# Side-chain substitutions in a minibinder against a Kineosporia SRPBCC protein

The target was an SRPBCC family protein from Kineosporia, or possibly one domain of it.

Target sequence: MPEYQRSLTIAAAPDELFDYLSRVENLPKYFSGLSEAHGATGGEIHVTAVEPPEATESGKPEKVESNASFEVDADQRAIRWGTPALNDHDYGGRLQVTPEGDGARLAVTLHTEHDAPDVINAGIDETLRNVERLVTQKPDLQN

Starting minibinder sequence: MEEEELARRLVRAFFRFRLSESELRRIIEDVARGKSAERVYRIARRRAEALGRWYFKYALLSGKLRASEEEKREFAEFLEEFRRRNR

Co-folded model of the target and the binder:
């Protein structure tokens, strides 16, 4: 079963990075394509995405909604996501934050049946760089 | 252009049918020839990589984005029709 893992060292305190990633409202900021995310009953989240025209039969953007699991393990500084109840053995994702030097290493692991390493690794790398940009920029650097 | 439409349909199939990167290449080589196959492959790869930025979105929604058997059949008919028109 294909497993893809990419990582990036980010100049941010590990606890600050983890706190940012664990807030459900931040998912649309670093998961490209999500437009909304919020908590739902039973430890799940509700996510909304807009499918790009290239991916739809109509050739027009289409809204897609689903519940997803989003399980936070603060002791390990780890987050798991996937289909509800994390019973999807054909898909799952994990974020892992570990201290590294003066900052933190963010590792993303993706578990999927889709054998598409170049495409998948490019998406993971974009997510890693988005997170780096978001957490290393100072809030409100303008007067 | 027929090559851009083929590439668009291939990229959609790549994600919805979970085609491997090698299966994508084989389909292109089966339905296009020479320089046309090369162009179609380049377009399809560029588009797939652009959509790959959305892969986590597809993965979170995977149950809702799986293609039906009818969609798979319709894609197969498209490929056969494309092959006939470009002989």
């Amino acid at each position: 079963m294909p497993e893809y893992q990419r990582s990036l060292t980010i100049a941010a305190a590990p606890d600050e990075l983890f706190d940012y990633l664990s807030r459900v409202e931040n998912l649309p900021k670093y998961f490209s394509g999500l437009s909304e995310a919020h908590g739902a009953t039973g430890g799940e989240i509700h996510v909304t995405a807009v499918e790009p025209p290239e991916a739809t039969e109509s050739g027009k953007p289409e809204k897609v909604e689903s519940n997803a699991s989003f399980e936070v393990d603060a002791d390990q500084r780890a987050i798991r996501w996937g289909t509800p109840a994390l019973n999807d053995h054909d898909y799952g994702g994990r974020l892992q934050v570990t201290p590294e030097g003066d900052g933190a290493r963010l590792a993303v692991t993706l578990h999927t049946e889709h054998d598409a390493p170049d495409v998948i690794n490019a998406g993971i790398d974009e997510t890693l760089r988005n997170v780096e940009r978001l957490v290393t920029q100072k809030p409100d650097l303008q007067n | 252009m027929e090559e851009e439409e083929l590439a668009r349909r291939l990229v959609r199939a790549f994600f919805r049918f979970r085609l491997s990167e090698s299966e994508l290449r084989r389909i292109i080589e089966d339905v296009a020839r020479g320089k046309s196959a090369e162009r179609v492959y380049r377009i399809a790869r560029r588009r797939a990589e652009a959509l790959g930025r959305w892969y986590f979105k597809y993965a979170l929604l995977s149950g809702k984005l799986r293609a039906s058997e009818e969609e798979k059949r319709e894609f197969a008919e498209f490929l056969e029709e494309f092959r006939r028109r470009n002989r």

Every structure and effect on binding described here was computed rather than measured.

## 1. E to Y at position 21

Changing the binder's E to Y at position 21 lowered predicted affinity. In helix 2, E21 had lain against target A116, P117 and D118 and hydrogen-bonded to the backbone of D115, D118 and V119. Y21 only grazed target D118 and V119. A carboxylate probably suited the exposed backbone amides at the start of this target helix better than an aromatic ring did.

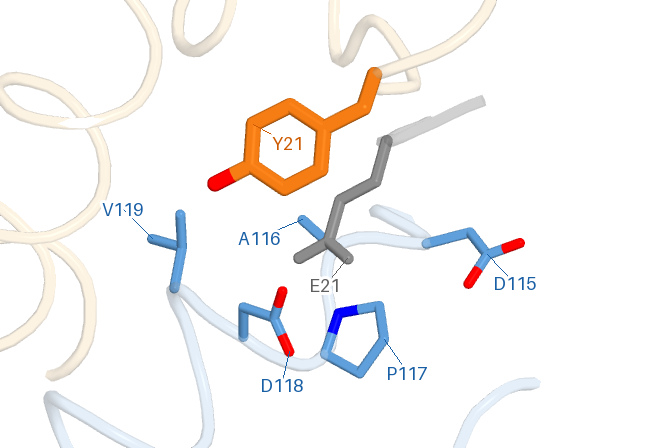
E to Y at position 21, with the old side chain gray, the new one orange and target D115 through V119 blue. Here and below, any dashes link polar atoms that lie close in one sampled model; the text goes by what most predictions agree on, which may be fewer bonds.

## 2. F to H at position 14

Computed binding went down sharply with F to H at position 14, in helix 1. F14 had rested on target H114, A116 and V119, with a backbone hydrogen bond to H114. The mutant could not be placed reliably on the target, suggesting that a smaller, more polar ring was a poor match for this patch.

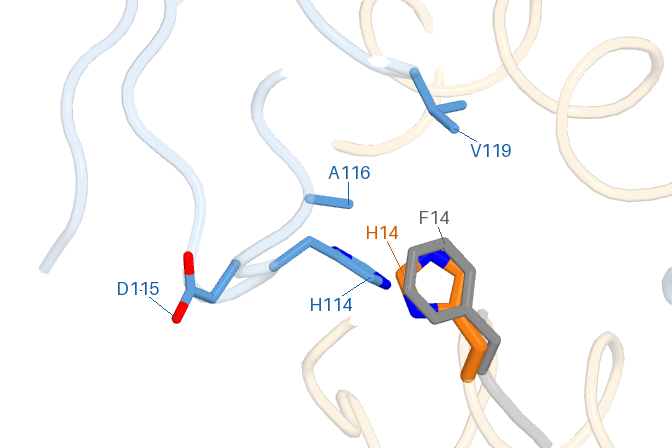
F to H at position 14, beside target H114, A116 and V119.

## 3. F to W at position 56

Predicted affinity was about the same after F to W at position 56, in helix 3. F56 had nestled among target F31, W81, V108, L110, I124 and T127, whereas W56 merely brushed F31. The contacts did not explain why this loss was tolerated, and F56 was retained.

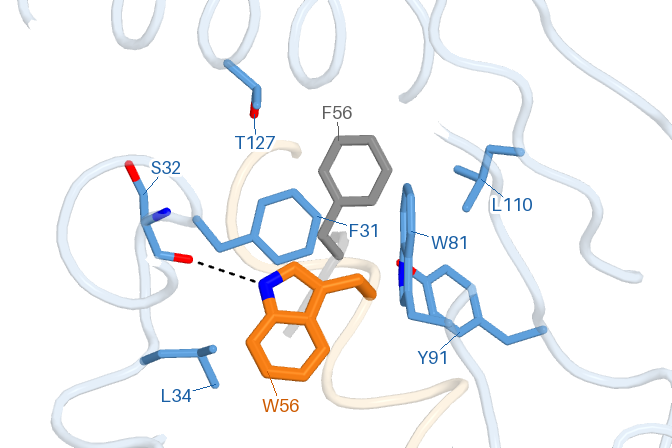
F to W at position 56, with target F31, W81, L110 and T127.

## 4. R to V at position 45

The helix 3 substitution of R to V at position 45 left computed binding essentially unchanged. R45 had formed a salt bridge with target D118, while V45 found no lasting partner. The bridge may have been worth little, as is common for ion pairs exposed to water.

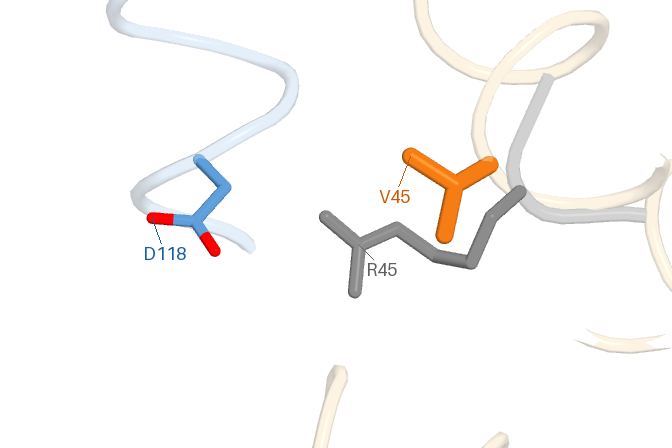
R to V at position 45, near target D118.

## 5. F to P at position 15

F to P at position 15 was expected to reduce affinity greatly. F15 had touched target H114 and V119, and the mutant had no dependable binding orientation. Proline removed the aromatic surface and, lacking a backbone amide hydrogen, may also have distorted helix 1.

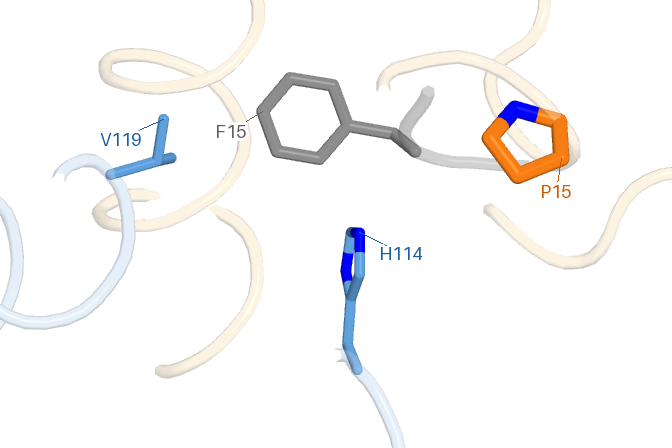
F to P at position 15, overlaid on the parent's pose beside target H114 and V119.

## 6. K to V at position 57

With K to V at position 57, predicted affinity was much higher. From helix 3, K57 had contacted target G33 and A49 and hydrogen-bonded to the V50 backbone. V57 instead settled against target F31, G33 and L34, where a compact hydrophobic group was probably easier to bury than a charge. Binder R16, R53 and Y58 also gained contacts with target A55, G123 and Y91, respectively. This mutant became the parent sequence.

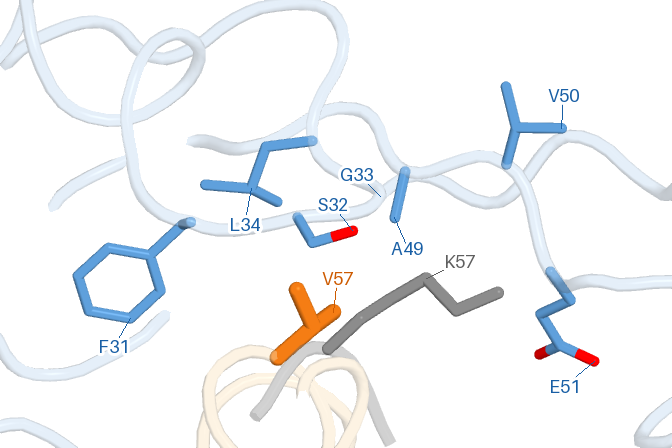
K to V at position 57, among target F31, G33, L34, A49 and V50.

## 7. E to L at position 49

Computed binding went up with E to L at position 49, in helix 3. E49 had met only target V119, while L49 covered D118 as well. Leucine plausibly helped by adding nonpolar surface and removing a negative charge near that aspartate. Elsewhere, binder L60 and L65 picked up target S66 and E51, although binder A48 left target V119. The substitution joined V57 in the parent sequence.

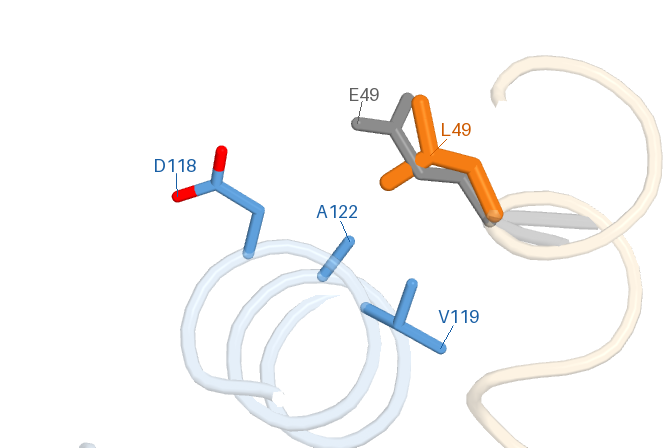
E to L at position 49, with target D118, V119 and A122.

## 8. E to R at position 21

Predicted affinity was far lower for E to R at position 21. R21 formed a salt bridge with target D115 but gave up the hydrogen bonds to the D118 and V119 backbone. Nearby, binder L19 and S20 lost their hold on target H114 and D115. As with tyrosine, losing those backbone bonds seemed costly, even though glutamate had sat close to a like charge.

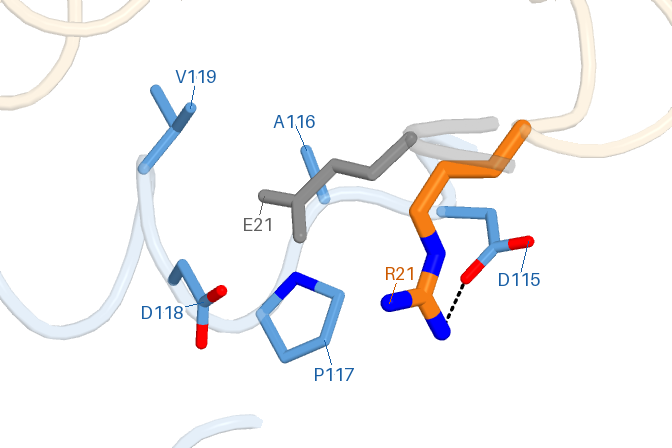
E to R at position 21, alongside target D115 through V119.

## 9. R to M at position 45

R to M at position 45 made no appreciable difference to predicted affinity. The salt bridge to target D118 gave way to glancing contact with D118 and V119. Like valine before it, methionine suggested that this charge pair was dispensable.

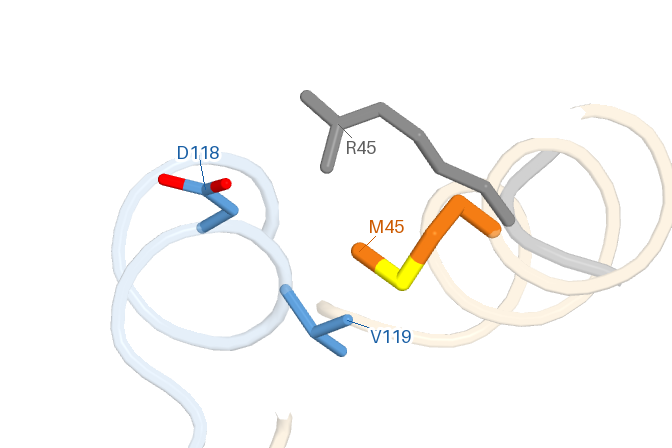
R to M at position 45, near target D118 and V119.

## 10. R to Q at position 66

Computed binding held steady after R to Q at position 66, in the loop following helix 3. R66 had made salt bridges with target D90 and E113, and Q66 made no persistent contact. The cost of immobilizing a flexible arginine may have offset its attraction to these acids.

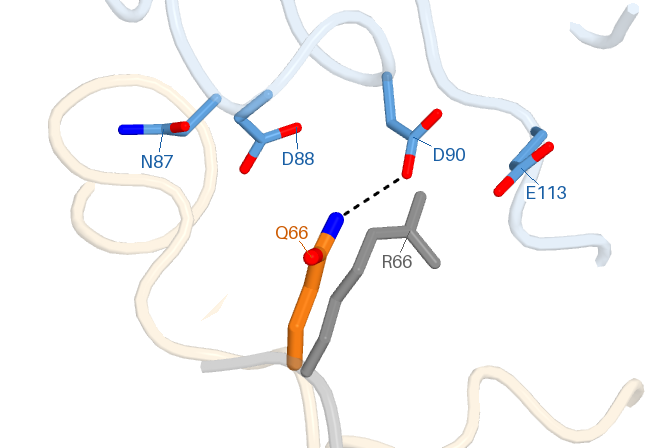
R to Q at position 66, with target D88, D90 and E113.

## 11. Y to M at position 58

Y to M at position 58, in helix 3, was expected to enhance affinity. Y58 had leaned on target Y91, which M58 scarcely reached, so local contacts did not explain the gain. The more flexible side chain perhaps let its neighbours settle: binder A59 gained a backbone hydrogen bond with target T83, binder K64 met target S66, and binder R66 paired with target D88. Binder L60, however, lost target V47 and S66. M58 was carried into the parent sequence.

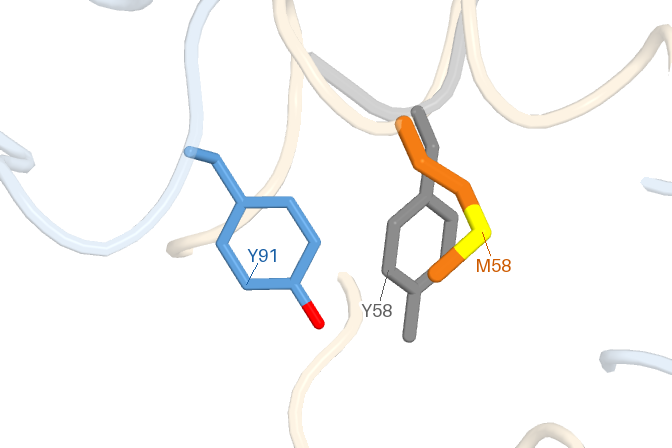
Y to M at position 58, beside target Y91.

## 12. R to G at position 18

Predicted affinity stayed level with R to G at position 18, in the loop after helix 1. R18 had offered target Y91 a hydrogen bond, E113 a salt bridge and H114 a packing surface. G18 kept only faint contact with target H114, so the contacts left the neutral result unexplained.

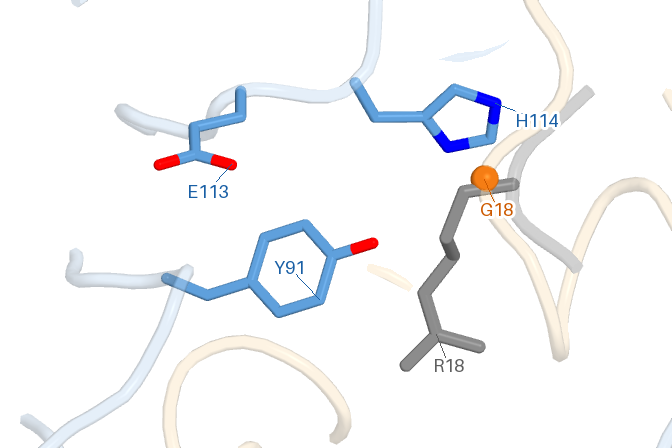
R to G at position 18, with target Y91, E113 and H114.

## 13. W to L at position 54

After W to L at position 54, computed binding went down. W54 had spread from helix 3 across target G33 and the stretch from A49 to P52, but L54 reached only P52. Although hydrophobic, leucine was apparently too small to replace the broad indole ring.

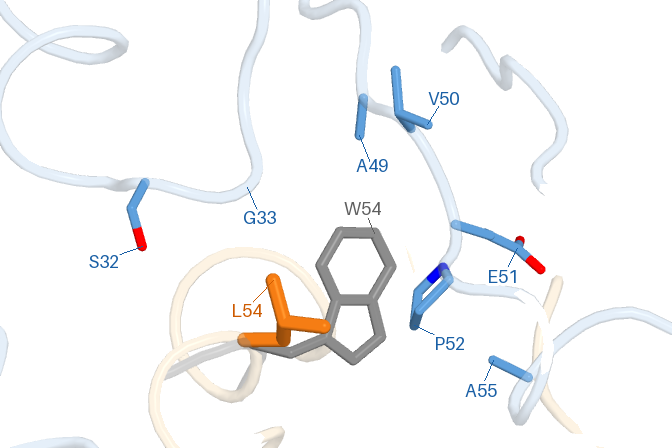
W to L at position 54, near target G33 and A49 through P52.

## 14. R to Y at position 16

The mutant with R to Y at position 16, in helix 1, roughly matched the parent sequence in predicted affinity. R16 had formed a salt bridge with target E51, hydrogen-bonded to the A55 backbone and lain along A55 through E57. Y16 hydrogen-bonded to target E51 and still touched A55. Binder R12 took over the salt bridge and backbone bond, which may have compensated.

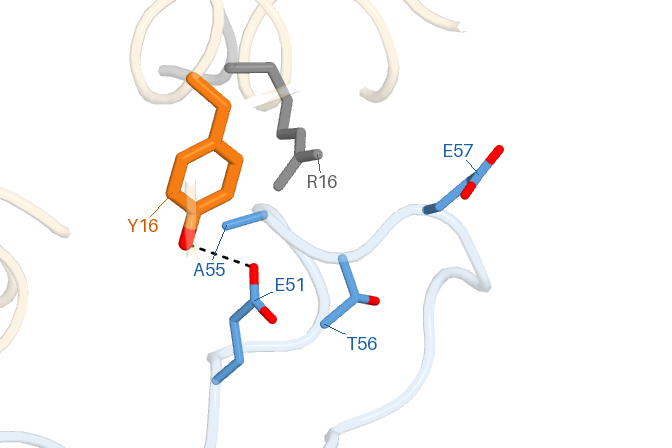
R to Y at position 16, with target E51, A55, T56 and E57.

## 15. L to R at position 60

L to R at position 60, in helix 3, was expected to reduce affinity. L60 had fitted among target F31, L34, A68 and W81, whereas R60 lay against target Y91. The charged side chain was presumably unsuited to the hydrophobic pocket that leucine had occupied.

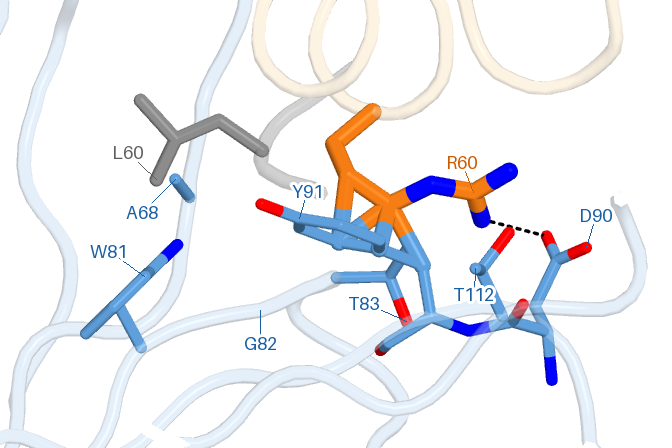
L to R at position 60, with target A68, W81 and Y91.

## 16. R to P at position 16

Computed binding went down steeply for R to P at position 16. Where R16 had engaged target E51 and A55 through E57, the mutant yielded no trustworthy complex. Since tyrosine had been tolerated here, disruption of the helix 1 backbone was a likelier cause than the missing charge.

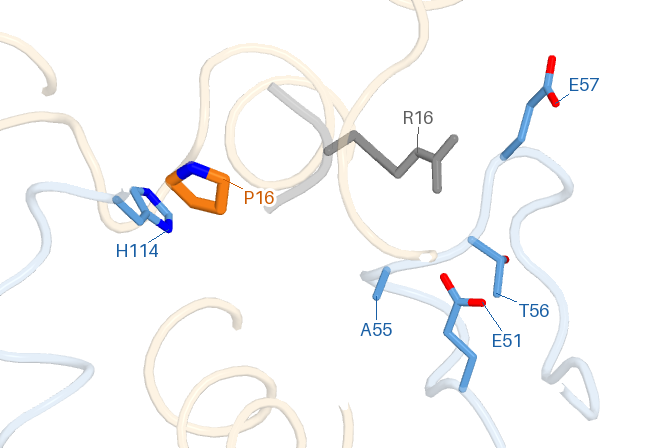
R to P at position 16, overlaid on the parent's pose near target E51 and A55 through E57.

## 17. V to N at position 57

Predicted affinity was lower with V to N at position 57. V57 had contacted target F31 and L34. N57 kept the latter and hydrogen-bonded to the target S32 backbone, but lost F31. Together with the comparison to lysine, this suggested that nonpolar packing was worth more here than a hydrogen bond.

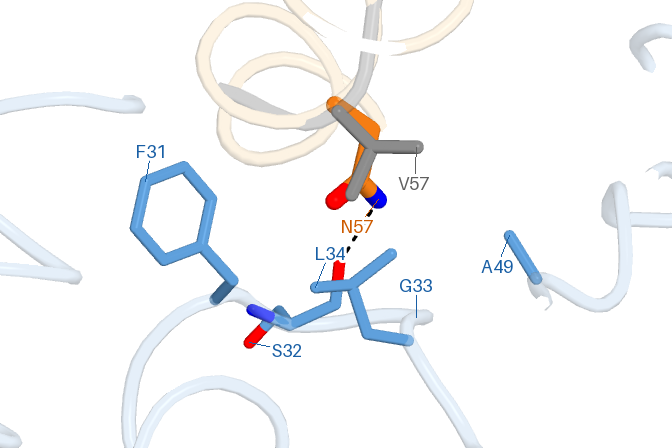
V to N at position 57, beside target F31, S32 and L34.

## 18. R to K at position 66

R to K at position 66 had little effect on computed binding. Despite keeping the positive charge, K66 sustained none of arginine's salt bridges to target D88, D90 and E113. As with glutamine, these pairings appeared to be optional.

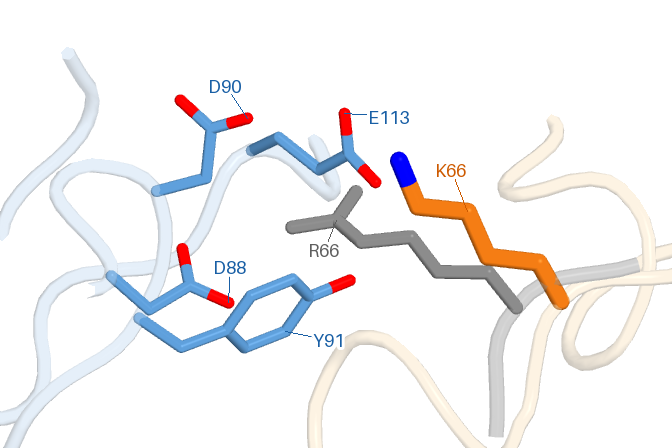
R to K at position 66, near target D88, D90 and E113.

## The final design and what the target favors

The best design combined K to V at position 57, E to L at position 49 and Y to M at position 58. Its interface was confidently modelled, and its predicted affinity was much higher than that of the starting sequence.

Final sequence: MEEEELARRLVRAFFRFRLSESELRRIIEDVARGKSAERVYRIARRRALALGRWYFVMALLSGKLRASEEEKREFAEFLEEFRRRNR

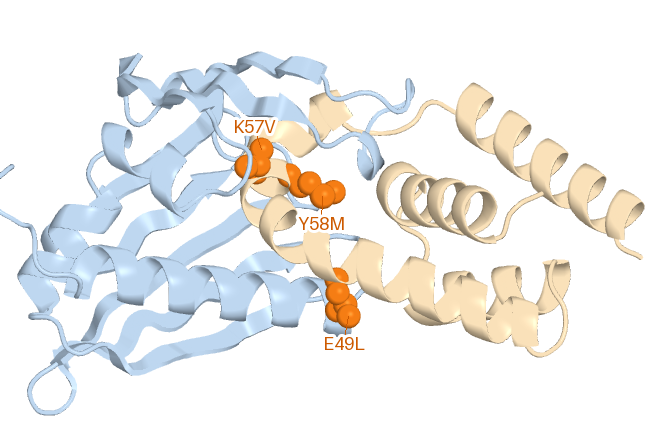
The final complex, with the target pale blue, the binder pale orange and side chains that differ from the start as orange spheres.

The predictions favored a hydrophobic face on binder helix 3: leucine at 49 against target D118 and V119, a broad aromatic at 54, and valine at 57 and leucine at 60 against target F31 and L34. Methionine was preferred to tyrosine at 58, and either phenylalanine or tryptophan served at 56. Beyond that helix, they favored phenylalanine at binder position 14, beside target H114, and glutamate at binder position 21 to bond with the target backbone at D118 and V119.

Binder arginines 16, 18, 45 and 66 could each be replaced with little predicted effect, despite their salt bridges. The choices to avoid, according to the predictions, were polar or charged side chains at 14, 49, 57 and 60, a smaller one at 54, tyrosine or arginine at 21, and proline at 15 or 16.